# A nanobody against a Mesorhizobium DUF6894 protein

The target was a DUF6894 domain-containing protein from Mesorhizobium, possibly just one domain of it. Its site combined exposed strands with a helical face rich in acidic side chains. All structures and binding effects here were computed, not measured.

Target sequence: MSNYRFEVIRNGQWLGDAWVDLGSLSEMRREALKALHDIAVDEMASSDLDETVTVSVHDEVGRPVYSATLSVSQTLPAIHHVGR

Starting nanobody: QVQLVESGGGLVQAGDSLRLSCAASGRTFSNNYMGWFRQALGKEREFVAVIIVNIGMKYYTDSVKGRFTISRDNAKNTVYLQMNSLKPEDTAVYYCARGESFDPRTYSPPEDYIYWGQGTQVTVSS

This is the structural model for those sequences.
């Protein structure tokens, strides 16, 4: 079991990090993609903007071991009739 | 030096919704997680949900998936548990708890949580 540092960058802005204990590299990859899924569902559903989220993972000595990015482009209906 | 205060419990009917809140006071935290546990009368305390506060990763016990949603407001140091489609088997005292190092294979066992609230009663009548 190893300790990994997960960090989140949203729209180019660092949001935070956390340490997570995992038993394998395959578990680490799965948890990083789960983090992207959770952020997308919870954060992007309340935003009208294009979103880019990256989860970066580093090992105990600070070496990068994984990174994944999710980008969402959103199109919302525009109101073309002024004065209504 | 850290206090956790639960609120939002009550008596409701099956099918209703409740939202629990857990406000943390004291020194600012980093690299930690907050979870919800529940204890029904005569049973052991069981894991319900947990969020890794800084990055928003979430985990749920199987019996609440799709009905309960954990969320956070880091500006208020508060974690929420939105409980929808409540069932009588959800009746329990709900406790919030806070820990530091997280293990997603076990959702971190209760002994890994350092701080505990006093609990809030949720009662779901049929």
């Amino acid at each position: 079991m190893s300790n990994y540092r997960f960090e989140v960058i949203r729209n180019g802005q660092w949001l935070g990090d956390a340490w997570v204990d995992l038993g394998s590299l395959s578990e680490m990859r799965r948890e990083a993609l789960k983090a992207l899924h959770d952020i997308a569902v919870d954060e992007m559903a309340s935003s009208d903007l294009d979103e880019t989220v990256t989860v970066s993972v580093h090992d105990e000595v600070g070496r990068p071991v994984y990174s994944a990015t999710l980008s969402v482009s959103q199109t919302l209906p525009a109101i073309h009739h002024v004065g209504r | 030096q850290v206090q956790l205060v639960e609120s939002g419990g009550g008596l409701v009917q099956a099918g209703d919704s409740l939202r629990l809140s857990c406000a943390a006071s004291g020194r600012t935290f980093s690299n930690n997680y907050m979870g919800w546990f529940r204890q029904a009368l005569g049973k052991e305390r069981e894991f319900v949900a947990v969020i890794i506060v800084n990055i928003g990763m979430k985990y749920y016990t199987d019996s609440v998936k799709g009905r309960f949603t954990i969320s956070r407001d880091n500006a208020k140091n508060t974690v929420y548990l939105q409980m929808n489609s409540l069932k009588p088997e959800d009746t329990a005292v709900y406790y919030c708890a806070r820990g530091e190092s997280f293990d997603p294979r076990t959702y971190s066992p209760p002994e890994d949580y350092i701080y505990w609230g006093q609990g809030t009663q949720v009662t779901v009548s049929s």

Numbering runs sequentially along each chain, not by an antibody scheme. Every change was made in the nanobody, on the incumbent, meaning the best design up to then.

## The CDR3 and CDR2 contacts

Phe102→Leu, in CDR3, seemed to diminish predicted affinity. Phe102 had formed a backbone-to-backbone hydrogen bond with target Asp21, whereas the mutant could not be placed reliably. Leucine has the same backbone, so that bond alone did not explain the loss.

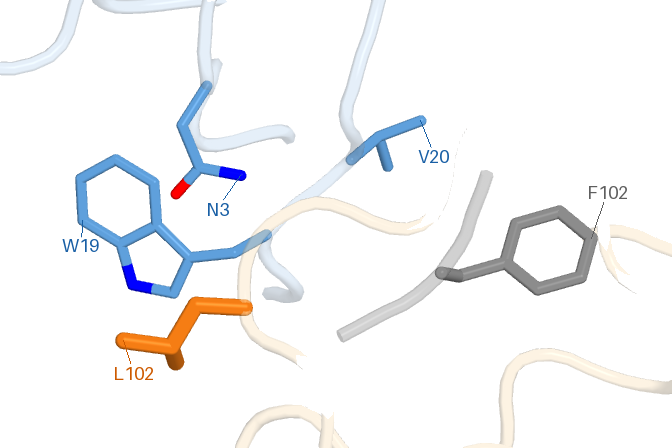
Phe102→Leu overlaid on the earlier pose near target Asn3, Trp19 and Val20, with the old side chain gray, the new one orange and the target's residues blue. The close-ups each come from a single predicted structure, whose polar contacts are dashed; some don't hold up in repeat predictions, and the text doesn't count them.

Against the incumbent, Met57→Glu with Pro104→Arg likely lost heavily on predicted binding. Met57 in CDR2 had rested on target Phe6, Glu31 and Ala35, and Pro104 in CDR3 on target Val20, Leu22 and Glu31. No credible complex emerged. Either new charge might have suited these partly greasy surfaces poorly.

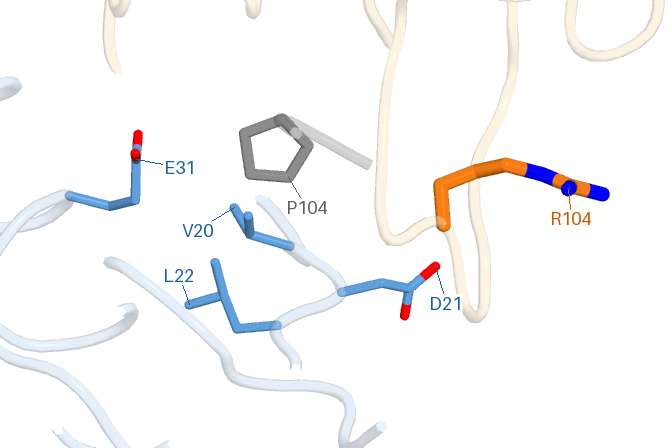
Pro104→Arg overlaid on the earlier pose near target Val20, Asp21, Leu22 and Glu31.

The Met57→Tyr mutant was expected to bind less avidly than the incumbent, and its placement was uncertain. A rigid ring may have been too bulky where flexible methionine had lain against the target helix.

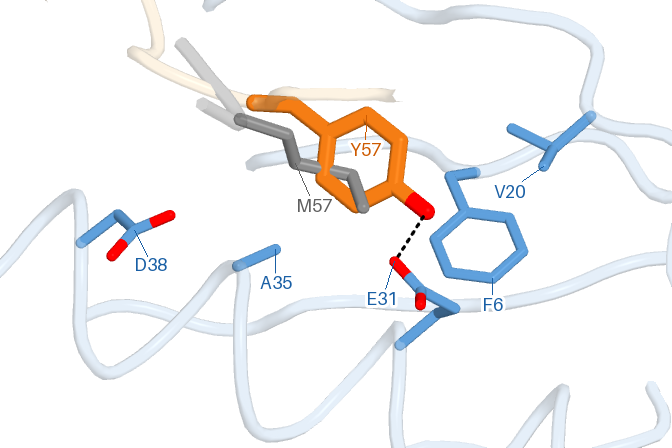
Met57→Tyr near target Phe6, Val20, Glu31, Ala35 and Asp38.

## Along the target's strands

Asn54→Gly with Ser101→Arg seemed to enhance predicted affinity. In CDR2, position 54 gave up a hydrogen bond to the backbone of target Asp17 and only grazed target residues 15–17. In CDR3, serine's hydrogen bond to target Asp21 became a salt bridge. Charge pairing or glycine's backbone freedom could have helped, and both changes were carried forward.

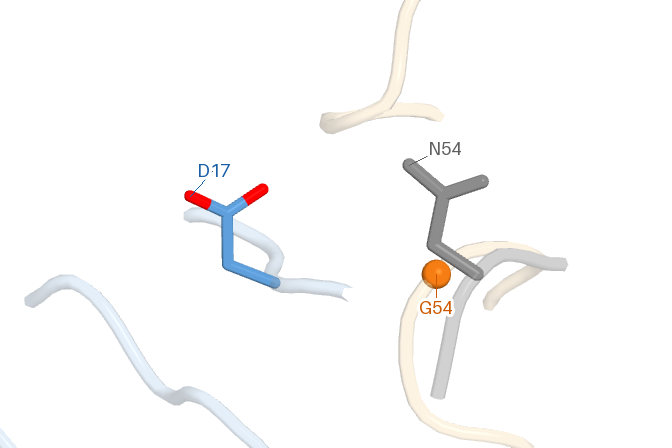
Asn54→Gly beside target Asp17.

Against the new incumbent, Tyr107→Gly likely lost by a wide margin on predicted binding, leaving no dependable pose. Tyr107 had made no lasting target contact, so its role was perhaps to support the shape of CDR3.

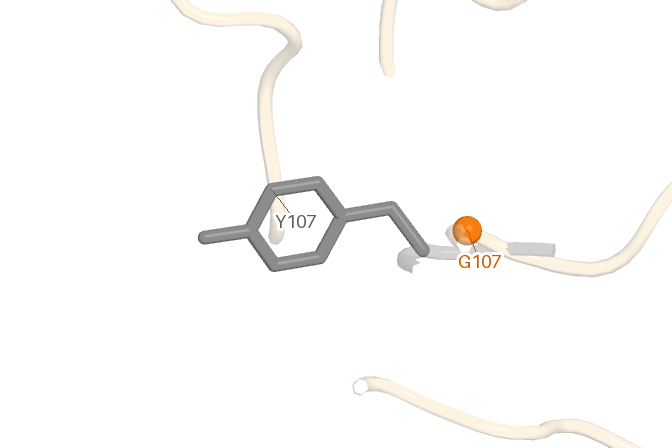
Tyr107→Gly, with no target residue near enough to draw.

## Between helix and strand

The Tyr59→Leu, Arg101→Ser mutant was expected to bind less avidly than the incumbent. Tyr59 in CDR2 had hydrogen-bonded to target Glu31 and leaned on target Lys34. Leucine, lacking a hydroxyl, met target Val20 instead, while Ser101 made no steady contact. The nanobody shifted toward the strand, losing helix contacts from Met57 and Lys58.

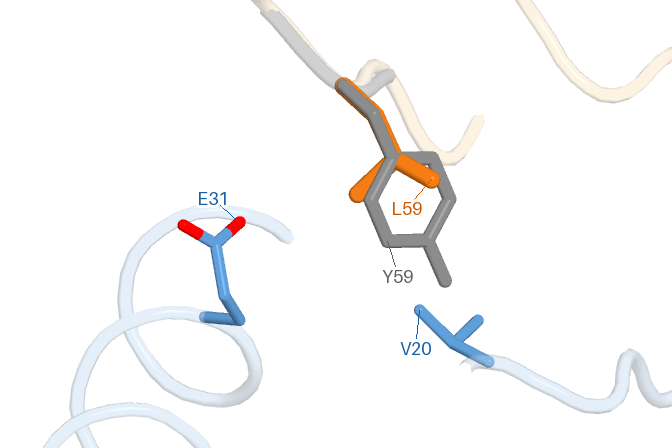
Tyr59→Leu near target Val20 and Glu31, with the old binder overlaid on the new pose.

Ile55→Asp, in CDR2, seemed to diminish predicted affinity sharply, with no convincing complex. Isoleucine had nestled against target Phe6, Val8, Asp17 and Ala18. Burying a carboxylate in this mostly nonpolar patch, beside another aspartate, was probably costly.

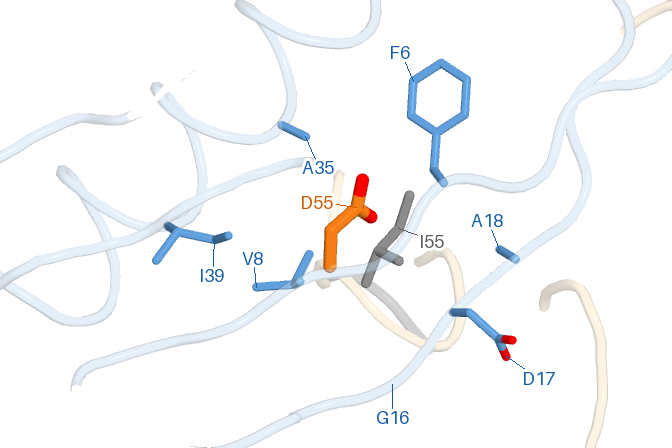
Ile55→Asp overlaid on the earlier pose near target Phe6, Val8, Asp17, Ala18, Ala35 and Ile39.

Against the incumbent, Tyr59→Trp with Arg101→Leu likely lost heavily on predicted binding, and the pose became unreliable. The pair removed both the hydroxyl that bonded to target Glu31 and the charge that paired with target Asp21, so neither change could be singled out.

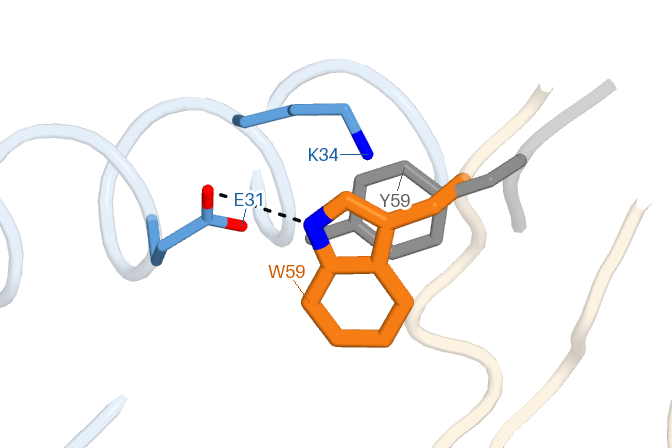
Tyr59→Trp near target Glu31 and Lys34.

## CDR1 and the edges of the site

The Asn31→Ser, Phe102→Lys mutant was expected to bind far less avidly than the incumbent and could not be positioned with confidence. Asn31 in CDR1 had merely brushed target Asp17 and Ala18, while Phe102 had paired with the backbone of target Asp21. The earlier leucine result cast suspicion on losing the ring, without settling the matter.

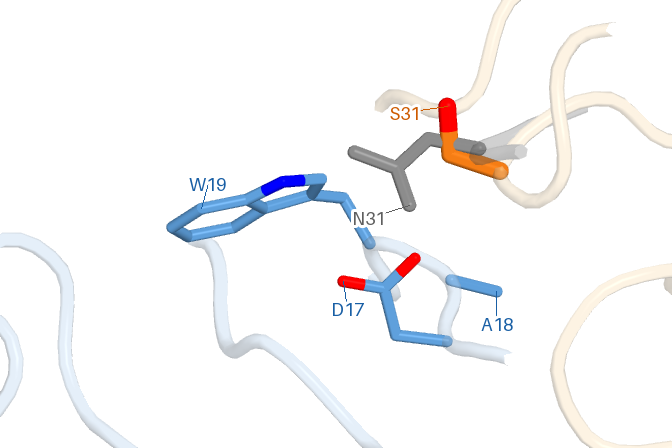
Asn31→Ser overlaid on the earlier pose near target Asp17, Ala18 and Trp19.

Gly56→Tyr with Arg101→Asn seemed to diminish predicted affinity greatly, leaving no trustworthy pose. Gly56 in CDR2 had only skimmed target Asp38. A ring might have fitted that acidic edge poorly, but the salt bridge to target Asp21 was removed at the same time.

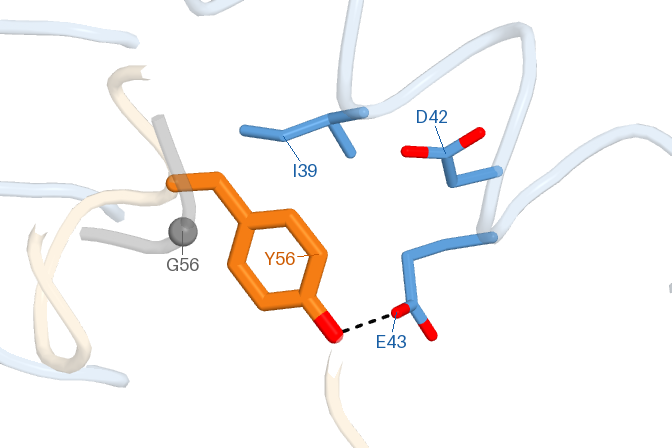
Gly56→Tyr near target Ile39, Asp42 and Glu43.

Against the incumbent, Asn31→Tyr with Arg101→Lys likely lost on predicted binding. Tyr31 found no stable contact to replace asparagine's light touch on the strand. Lys101 hardly reached target Asp21, so keeping the positive charge did not keep the salt bridge.

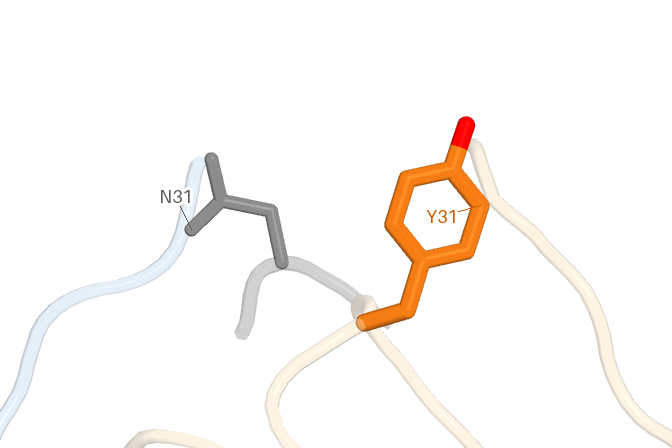
Asn31→Tyr with the old binder overlaid on the new pose and no target residue near enough to draw.

The Gly54→Ala mutant was expected to bind less avidly than the incumbent. Alanine pressed on target Gly16, where glycine had just grazed, but Ile55 lost target Ala18 and Lys58 stopped packing against target Asp42. Even a methyl group apparently nudged the loop out of place.

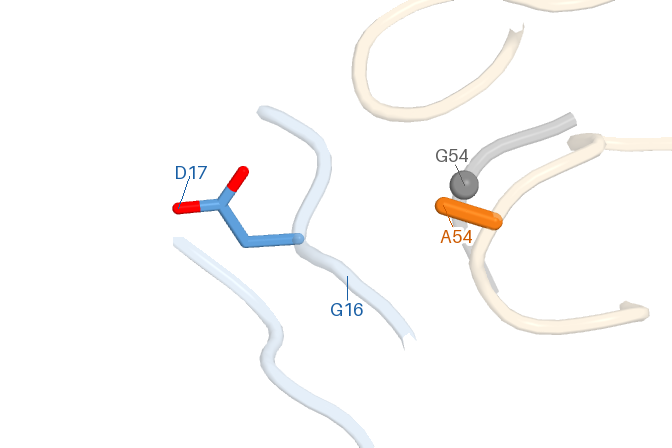
Gly54→Ala beside target Gly16 and Asp17.

Arg101→Asn with Tyr113→Asp seemed to diminish predicted affinity severely, and no reliable complex formed in the model. Asparagine could not keep the salt bridge to target Asp21. Tyr113 in CDR3 had lacked a steady target contact, though replacing it might have disturbed the loop or added unwelcome negative charge.

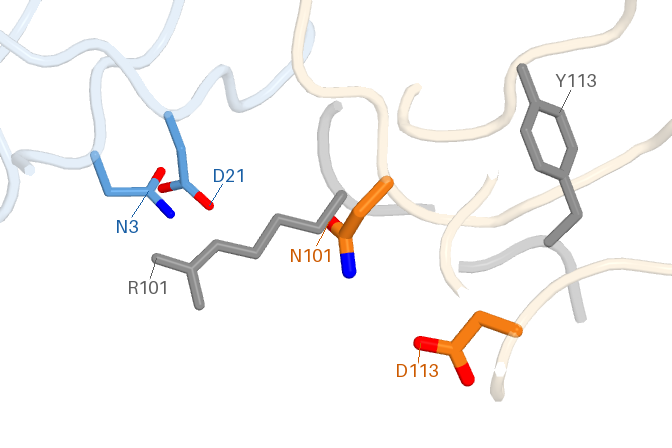
Arg101→Asn and Tyr113→Asp, with target Asn3 and Asp21.

## The helical face

Against the incumbent, Met57→Leu with Arg101→Tyr likely tied on predicted binding, and was not kept. Leucine retained methionine's contacts with target Lys34 and Ala35 but not Glu31, while Tyr101 lightly touched target Asn3 and Asp21. Either the salt bridge was dispensable or the changes offset each other.

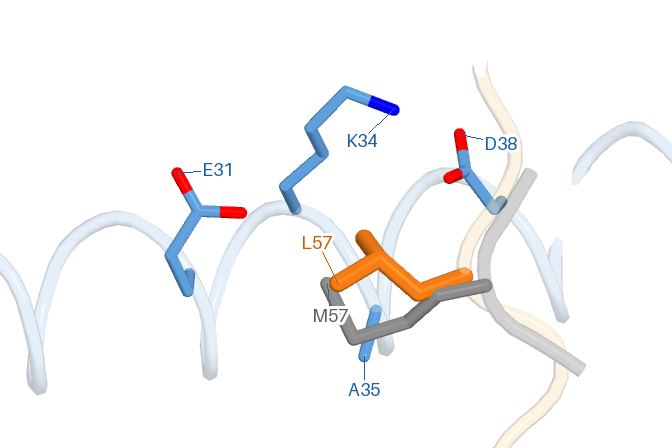
Met57→Leu near target Glu31, Lys34, Ala35 and Asp38.

The Met57→Ala mutant was expected to bind more avidly and became the incumbent. Alanine likewise kept target Lys34 and Ala35 while giving up Glu31, and neighbouring Ile55 traded target Ala18 for Ala35. A small side chain plausibly let CDR2 settle closer to the helix.

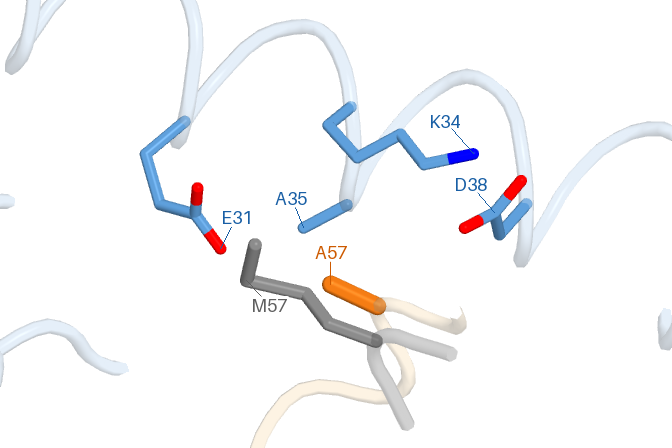
Met57→Ala near target Glu31, Lys34, Ala35 and Asp38.

Gly56→Arg with Asp103→Asn seemed to enhance predicted affinity, and both were carried forward. Arg56 lay along target Leu15 and Ile39, hydrogen-bonded to the Leu15 backbone and formed a salt bridge with target Glu43, which framework Arg72 relinquished. In CDR3, Asn103 packed against target Asp21, which aspartate had scarcely touched, perhaps because like charges repelled. Both changes suited an acidic surface, and their shares could not be separated.

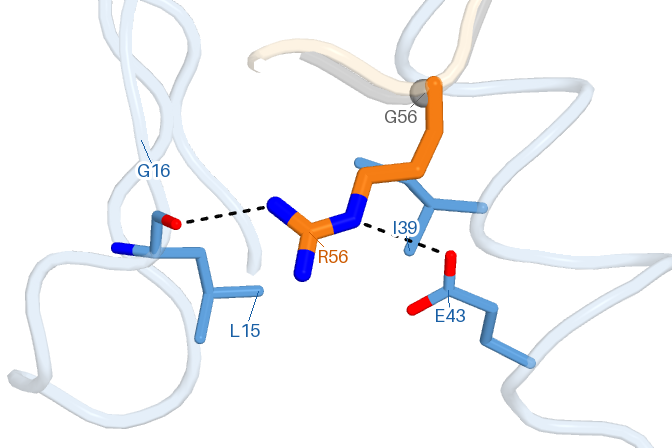
Gly56→Arg near target Leu15, Gly16, Ile39 and Glu43.

Against this incumbent, Ala57→Gly with Arg101→Ile likely lost heavily on predicted binding. Without its methyl group, position 57 left target Lys34 and Ala35 and only brushed Asp38. Ile101 made faint contact with target Asp21, where arginine had rested on both Asn3 and Asp21, and the nanobody's Asn31 lost target Trp19. Either change might have loosened the fit.

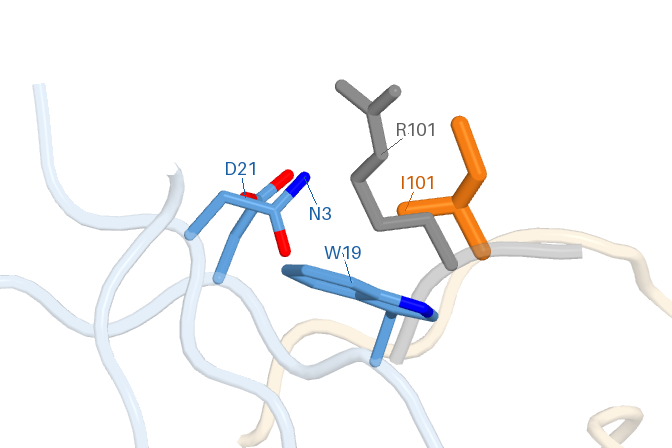
Arg101→Ile near target Asn3, Trp19 and Asp21.

## CDR3 beside the target's N-terminus

The Arg101→Ser, Pro109→Leu mutant was expected to bind more avidly than the incumbent, and replaced it. Ser101 swapped arginine's packing for a hydrogen bond to target Asn3. Pro104 gained target Glu31, while Arg56 lost its hydrogen bond to target Leu15. Neither residue at 109 steadily touched the target, so any effect there was presumably on loop shape. Serine had earlier accompanied a loss alongside Tyr59→Leu, suggesting that context mattered.

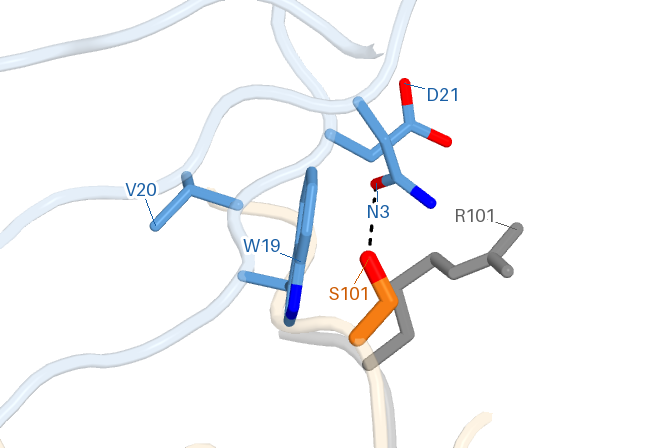
Arg101→Ser near target Asn3, Trp19, Val20 and Asp21.

## What the target wants from a binder

That mutant was the best overall, predicted to bind far better than the starting nanobody and with a confidently modelled interface. It carried Asn54→Gly, Gly56→Arg, Met57→Ala, Asp103→Asn and Pro109→Leu, with position 101 back at serine.

Final nanobody: QVQLVESGGGLVQAGDSLRLSCAASGRTFSNNYMGWFRQALGKEREFVAVIIVGIRAKYYTDSVKGRFTISRDNAKNTVYLQMNSLKPEDTAVYYCARGESFNPRTYSLPEDYIYWGQGTQVTVSS

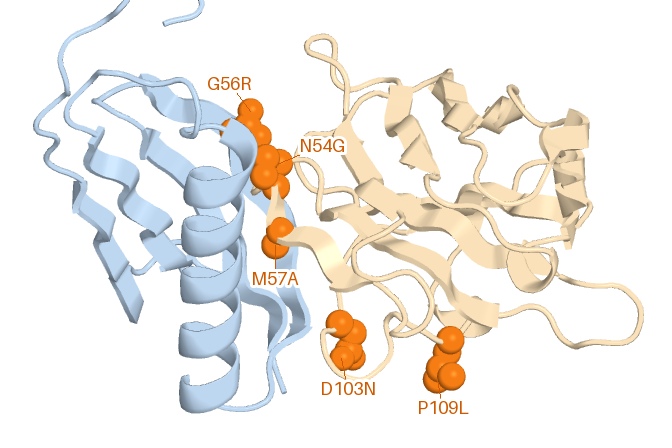
The final complex, with the target pale blue, the nanobody pale orange and side chains that differ from the start as orange spheres.

In CDR2, the predictions favored glycine at 54, hydrophobic Ile55 against target Phe6, Val8 and Ala18, and small, nonpolar Ala57 against the helix. The preferred design also had Arg56 and Lys58 pairing with target Glu43 and Asp42, and Tyr59 offering its hydroxyl to target Glu31. Lys58, never varied, additionally hydrogen-bonded to target Lys34 and Asp38 through backbone contacts.

In CDR3, they favored Phe102 pairing its backbone with target Trp19 and Asp21, neutral Asn103 beside Asp21, Pro104 on target Leu22 and Glu31, and Arg105 bridging to target Glu27. Position 101 accommodated serine or arginine, depending on its surroundings.

The predictions argued against a charge like aspartate's at 55, a bulky ring at 57, even a methyl at 54, and stripping away Phe102 or Tyr107, although the latter made no steady contact with the target.